# Nanobody swaps against acyl carrier protein

Target, acyl carrier protein from Pentapetalae: MGSYEAAMYSKTGGSQNYNQRRLIGVAFTQVFRRHFSEEVSGSFLDKSEVTDRVINCVKNFQKVDPSKVTPNAHFQNDLGLDSLDTVEVVMALEEEFGFEIPDNEADKINSINLAVDFIASHPQAK

Starting nanobody binder, numbered sequentially: QVQLVETGGGLVQAGGSLRLSCAASGNIHRFNRMGWYRQAPGKQRELVAAILGEGTTGYADSVQGRFTISRDNAKNAVYLQMNSLTPEDTAVYFCNARTFRGGSRSDIEDYWGQGTQVTVSS

Predicted complex (target, then binder):
């Protein structure tokens, strides 16, 4: 467990450069807000719509207390979801939004807001 | 055209081990998600273990530490190593695999095997 997290942080943790990238994040955000030259027939989904749909997907899990499914709820800490539940959530979101969530992104989605941020930034989400 | 075939089920005494295998036939590029479900008589089918490509695995609490899922992407195969089996593990085990063909909801396809019986006697 600790080795896995350390390796993950080491992989993403050219972290001295993370602060540099954060400082230029405005430019990065502007690139993503521009229309991609790809043939995106649908625009990005509205973030409010994505939030509602993600919340509804998660509320459908019998283990989950629906009153705890808030826009910032953490899957493990707030909703009591384990590693299998998290896999099931990712699969439900793929079905709901009609696109594949890459494995490296699926591993990082551990809360409602992170799921929403990823899906809303993905032009293939329907 | 794509068929999933499970093997490795059978009768085993409590404390024993079995290894389930599931391989795809047919022309499919790659499964994105693979997993094992089980269904005991009179109970609902439940997800036991899942694997997301080469990254994350997940296990039901009842099998955590005893079962290990793995996959061979070159063979489009998934495996379930089951150790320390108990009578409560008795069920029909089903292989599941999911693929995506593009950015459309209609392109998600789930494939199921026919199931293999696992019986654990005390």
């Amino acid at each position: 467990m600790g080795s896995y997290e350390a390796a993950m942080y080491s992989k993403t943790g050219g972290s001295q450069n993370y602060n540099q990238r954060r400082l230029i994040g405005v430019a990065f955000t502007q690139v993503f807000r521009r229309h991609f030259s790809e043939e995106v027939s649908g625009s990005f989904l509205d973030k409010s719509e994505v939030t509602d749909r993600v919340i509804n997907c998660v509320k459908n899990f019998q283990k989950v207390d629906p009153s705890k499914v808030t826009p910032n709820a953490h899957f493990q800490n707030d909703l009591g979801l384990d590693s299998l539940d998290t896999v099931e959530v990712v699969m439900a979101l793929e079905e709901e939004f009609g696109f594949e969530i890459p494995d490296n992104e699926a591993d990082k989605i551990n809360s409602i807001n992170l799921a929403v941020d990823f899906i809303a930034s993905h032009p293939q989400a329907k | 055209q794509v068929q999933l075939v499970e093997t490795g089920g059978g009768l085993v005494q409590a404390g024993g081990s079995l290894r389930l295998s599931c391989a795809a036939s047919g022309n499919i590029h790659r499964f994105n998600r693979m997993g094992w479900y089980r269904q005991a008589p009179g109970k609902q089918r439940e997800l036991v273990a899942a694997i997301l490509g080469e990254g994350t695995t997940g296990y039901a609490d009842s099998v955590q530490g005893r079962f290990t899922i793995s996959r061979d992407n070159a063979k489009n195969a998934v495996y379930l190593q089951m150790n320390s089996l108990t009578p409560e593990d008795t069920a029909v085990y089903f292989c599941n695999a999911r693929t995506f063909r593009g950015g459309s909801r209609s392109d998600i396809e789930d494939y199921w095997g026919q199931g293999t019986q696992v019986t654990v006697s005390s």

All structures and effects on binding described here come from computational prediction rather than laboratory measurement.

## N32->Y, L52->T and R98->Y

How do N32->Y, L52->T and R98->Y together affect binding?

Result: Unfavourably; predicted binding suffers. In the starting binder, N32 (CDR1) hydrogen-bonds to target E100, L52 (CDR2) rests on target V87, and R98 (CDR3) forms salt bridges with target E94 and E95. The mutant cannot be placed reliably. Losing the positive charge may hurt, but the swaps cannot be judged separately here.

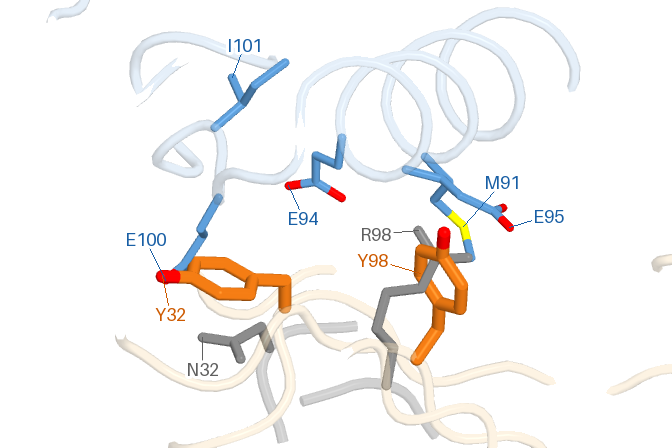
R98->Y and N32->Y near target M91, E94, E95 and E100, with old side chains gray, new ones orange and target residues blue. Here and below, any dashes link polar atoms that lie close in one sampled model; the text goes by what most predictions agree on, which may be fewer bonds.

## G53->N

Is G53->N beneficial, detrimental or neutral?

Result: Detrimental to predicted binding. The backbone of binder G53, in CDR2, hydrogen-bonds to target D103. With asparagine the binding geometry is uncertain; a side chain may crowd this close approach.

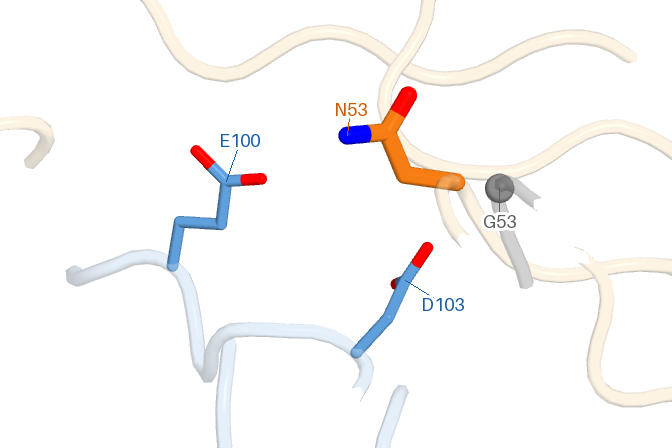
G53->N beside target E100 and D103.

## Y59->W

Does Y59->W favour or disfavour complex formation?

Result: Formation is predicted to be disfavoured. Binder Y59, in CDR2, only grazes target D82, S83 and L84. The larger ring may be hard to accommodate, though no dependable model of the mutant shows this.

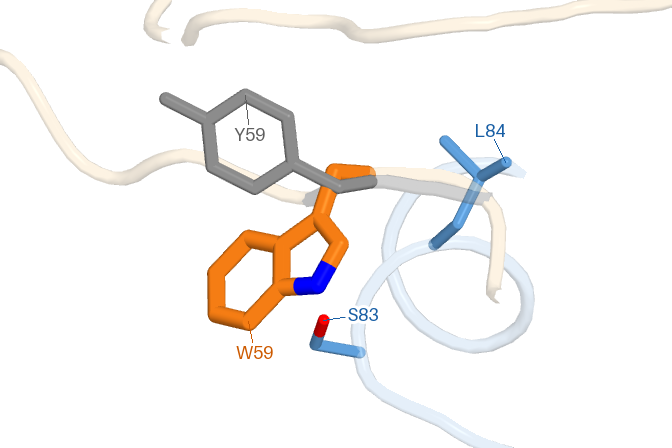
Y59->W beside target S83 and L84.

## N32->Y

Does N32->Y alone retain, exceed or fall short of the starting design's binding?

Result: It falls short in the prediction. The swap replaces the small amide bonded to target E100 with an aromatic ring, and no clear binding mode emerges. This swap is therefore a setback even without its earlier companions.

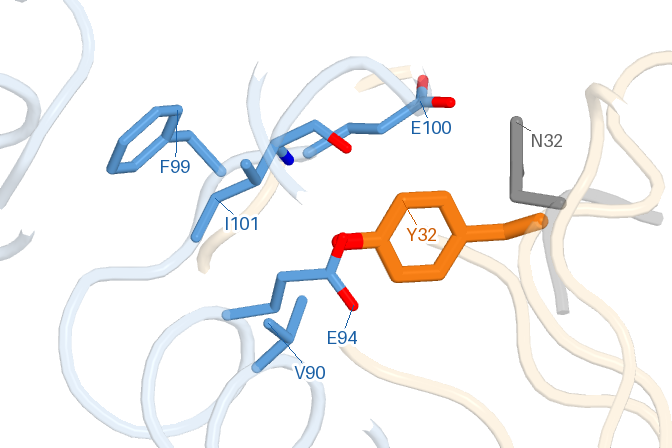
N32->Y near target E94, E100 and I101.

## G53->A

Could G53->A boost affinity?

Result: No, it is expected to reduce binding. Even a methyl group, added where the binder's backbone meets target D103, leaves the placement unresolved. Since asparagine also fares worse, the loop may need glycine's small size or flexibility. The starting sequence remains the best design so far.

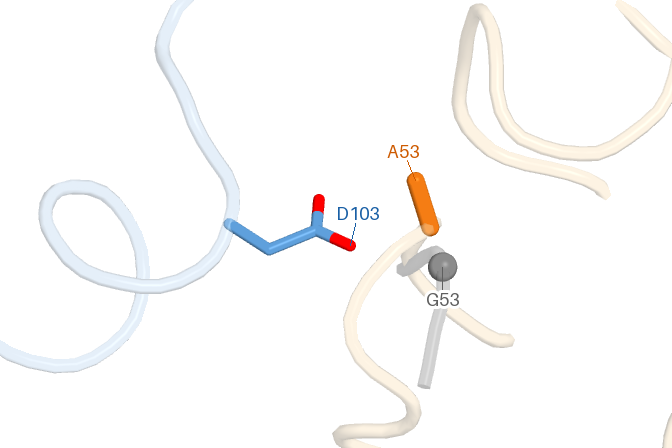
G53->A beside target D103.

## H29->S, N32->R and R105->Y

Statement: H29->S, N32->R and R105->Y together would impair recognition. True?

Result: Not true; predicted recognition improves, and all three are carried forward. Where binder N32 engages only target E100, R32 forms salt bridges with E94, E100 and D103, lies against M91 and hydrogen-bonds to the backbone of I101. Binder position 29 (CDR1) has no stable contact before or after, and position 105 (CDR3) gives up a faint touch on target G98 and K126.

The binder shifts: its R33 now pairs with target E88 and its T56 bonds to target D103, while its G53 and R98 lose hydrogen bonds. A long cation among acids is a plausible source of the gain, but this mutant does not isolate it.

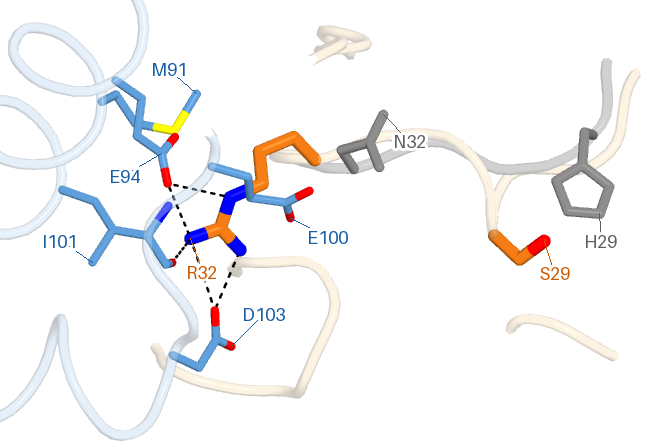
N32->R and H29->S, with target M91, E94, E100, I101 and D103.

## R32->H

How does R32->H affect binding?

Result: Unfavourably; predicted binding suffers. Histidine is shorter than arginine and mostly uncharged, so it probably cannot span target E94, E100 and D103. The mutant's own contacts are too uncertain to describe.

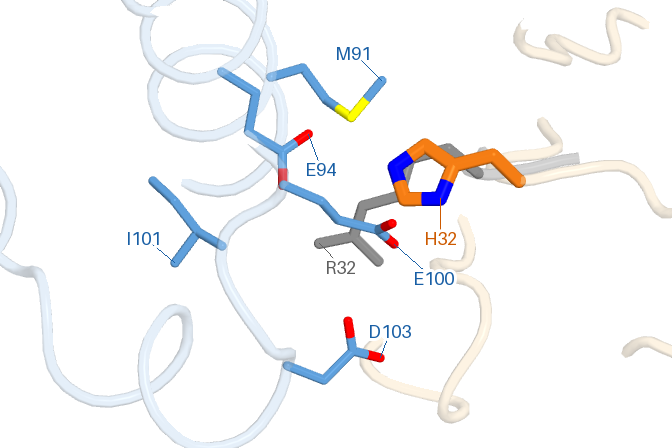
R32->H near target E94, E100 and D103.

## T56->H

Which label fits T56->H: beneficial, detrimental or neutral?

Result: Beneficial, with a large predicted gain, and the swap is kept. Binder T56, in CDR2, concentrates its contacts on target D103. H56 gives up those hydrogen bonds but fits against target V87, D103 and A106 and hydrogen-bonds to target D107. Its ring seems to suit a helical surface that mixes nonpolar and acidic groups. The pose also adjusts, bringing binder L52 onto target V90 and binder F100 onto target M91.

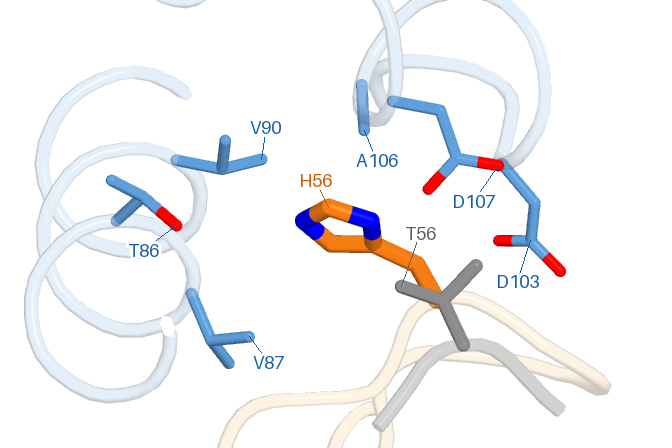
T56->H among target V87, D103, A106 and D107.

## G55->T

Is complex formation favoured or disfavoured by G55->T?

Result: Favoured in the prediction, making this the best design so far. Binder position 55, in CDR2, keeps its backbone hydrogen bond to target D103, and threonine adds a side-chain bond to the same residue. That probably outweighs the lost contact between binder L52 and target V87.

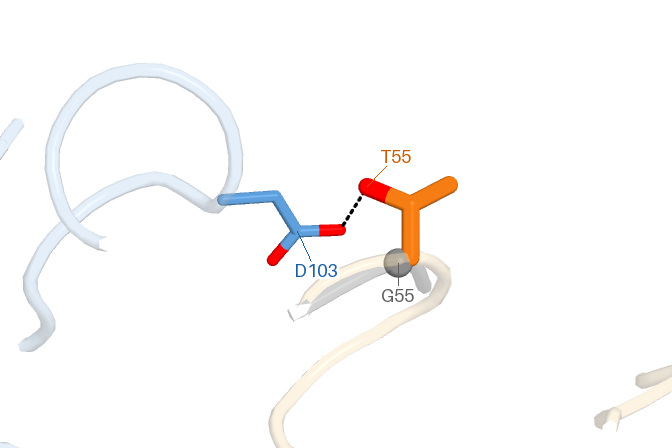
G55->T beside target D103.

## T55->S

Does T55->S retain, exceed or fall short of the binding of the best design so far?

Result: It retains about the same predicted binding. Serine makes the same hydrogen bonds to target D103 despite a shifted pose, suggesting that the hydroxyl matters more than the methyl. T55 stays.

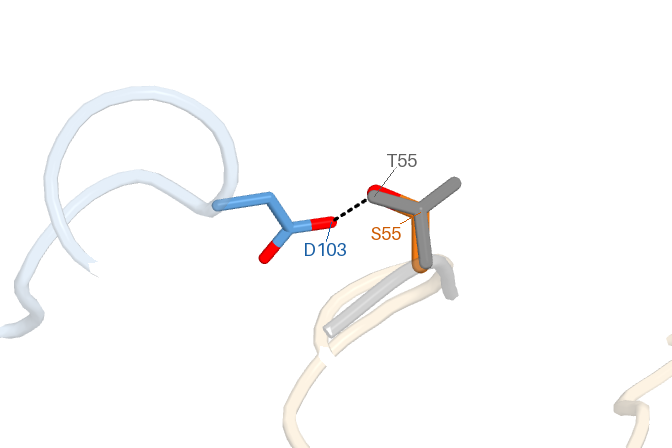
T55->S beside target D103.

## D107->N

Could D107->N, in the binder's CDR3, boost affinity?

Result: No, predicted binding stays about level. The pose moves, but neither side chain holds a contact with the target, so removing this charge seems to matter little. The swap is not adopted.

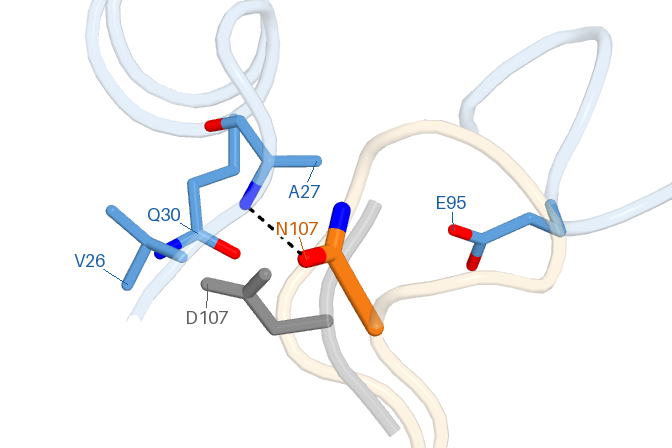
Binder D107->N, with target V26, A27, Q30 and E95.

## F31->L

Statement: F31->L would impair recognition. True?

Result: Not true; recognition is predicted to improve, and L31 is carried forward. Neither residue at this CDR1 position consistently touches the target. The pose shifts and binder H56 stops leaning on target D103, but the contacts do not explain the gain.

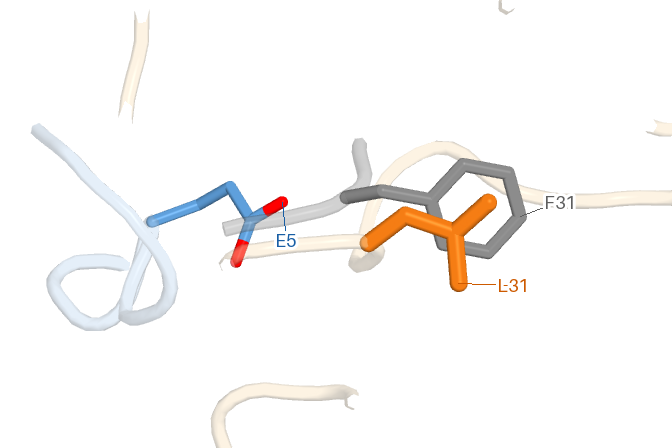
F31->L, with target E5.

## R33->K

What is the effect of R33->K on binding?

Result: Unfavourable; modelled binding weakens. Lysine at this CDR1 position keeps both the salt bridge to target E88 and the packing against target M91, so the contacts offer no clear cause. The binder does move, and arginine's broad, flat tip may fit better.

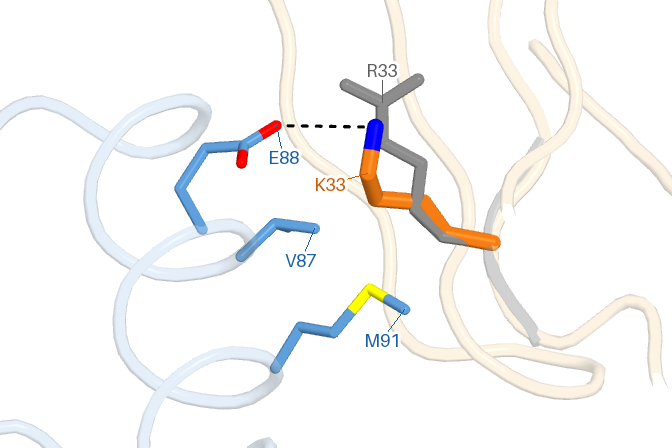
R33->K near target V87, E88 and M91.

## Y59->L

Is Y59->L beneficial, detrimental or neutral?

Result: Neutral in the prediction, so Y59 stays. In the best design so far, this binder position hydrogen-bonds to target S83 through its backbone, as leucine also does. The ring appears dispensable, and new packing between binder D61 and target D82 brings no evident benefit.

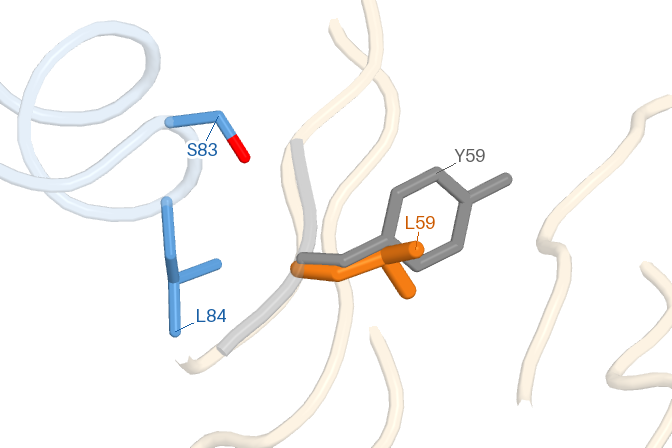
Y59->L beside target S83 and L84.

## G58->M

Does G58->M favour or disfavour complex formation?

Result: Formation is strongly disfavoured in the prediction. Binder G58, in CDR2, brushes target S83, L84 and V87, and the mutant finds no convincing docked position. Glycine's light contact may conceal a gap too tight for a long side chain.

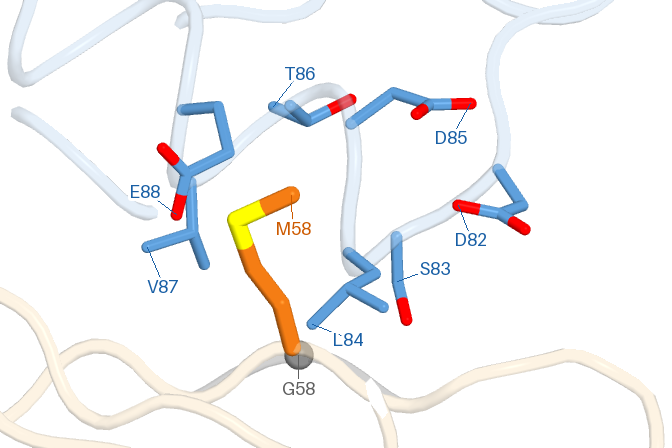
G58->M near target S83, L84 and V87.

## R32->E

Does R32->E retain, exceed or fall short of the binding of the best design so far?

Result: Its predicted binding falls far short. The salt bridges to target E94 and E100 and the bond to the I101 backbone disappear, and glutamate faces the like charge of E100. Binder R33 leaves target E88 for E94, I101 and D103, while binder T55 loses its hold on D103. Charge reversal thus appears to disturb neighbouring loops too.

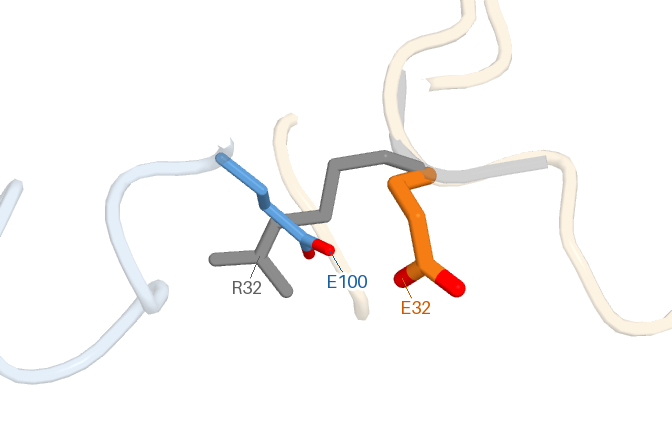
R32->E beside target E100.

## R33->A

Could R33->A boost affinity?

Result: No, computed binding drops. Alanine still touches target M91, but both this position and binder R98 lose their salt bridges to target E88. Since lysine also fares worse, the site probably rewards arginine's shape as well as its charge.

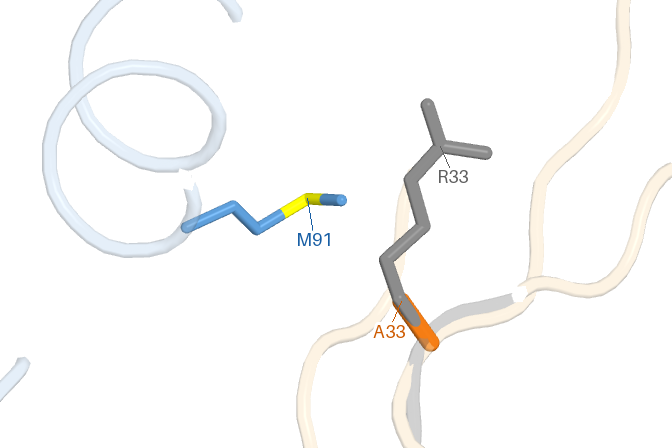
R33->A beside target M91.

## Y59->P

Statement: Y59->P would impair recognition. True?

Result: Not true; predicted recognition stays about steady, and Y59 is retained. Proline preserves the backbone bond to target S83 and adds one to the backbone of L84, while binder D61 gains contacts with target D82. Extra contacts do not necessarily make a better design.

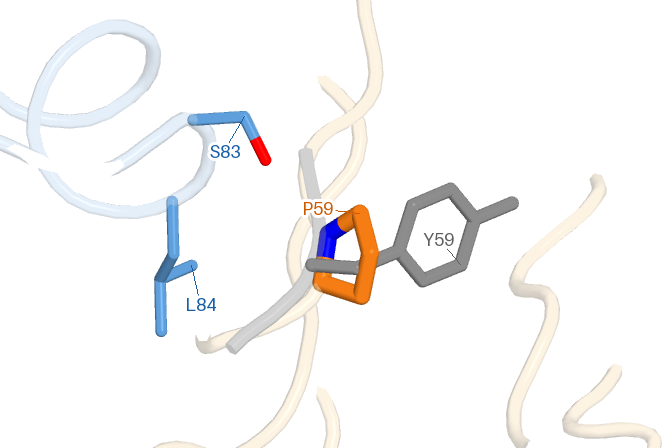
Y59->P beside target S83 and L84.

## The final design and what the target wants

The best design overall carries H29->S, F31->L, N32->R, G55->T, T56->H and R105->Y. It is predicted to bind far better than the start, with a confidently modelled interface.

Final sequence: QVQLVETGGGLVQAGGSLRLSCAASGNISRLRRMGWYRQAPGKQRELVAAILGETHTGYADSVQGRFTISRDNAKNAVYLQMNSLTPEDTAVYFCNARTFRGGSYSDIEDYWGQGTQVTVSS

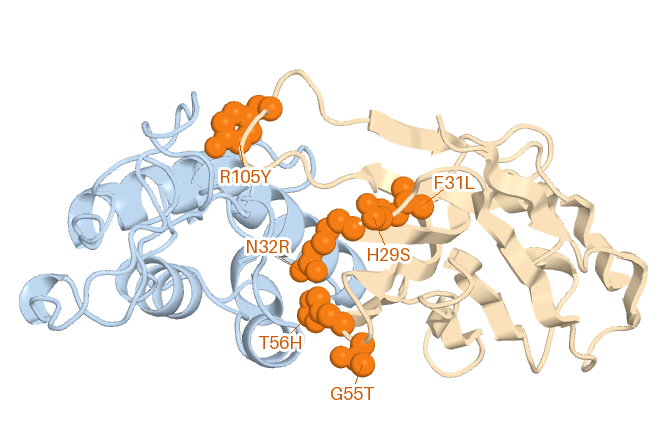
The final complex, with the target pale blue, the binder pale orange and the changed side chains as orange spheres.

The predictions favour a binder that meets this acidic, largely helical site with arginines: R32 for target E94 and E100, and R33 and R98 for target E88 and neighbouring M91. In CDR2 they favour a small hydroxyl side chain at 55 for target D103, alongside the backbone bond from binder E54, and histidine at 56 for target V87, A106 and D107.

Nonpolar side chains complete the modelled interface: binder L47 against target L84 and E88, L52 against V90 and M91, F100 against E94, E95, G98 and E100, and I108 against E95. Leucine is preferred to phenylalanine at binder position 31 for no visible reason, and position 59, which bonds through its backbone, tolerates leucine or proline.

On the binder, the predictions argue most strongly against glutamate at 32 and methionine at 58. They also disfavour tyrosine or histidine at 32, lysine or alanine at 33 and, at least in the starting design, a side chain at 53 or tryptophan at 59.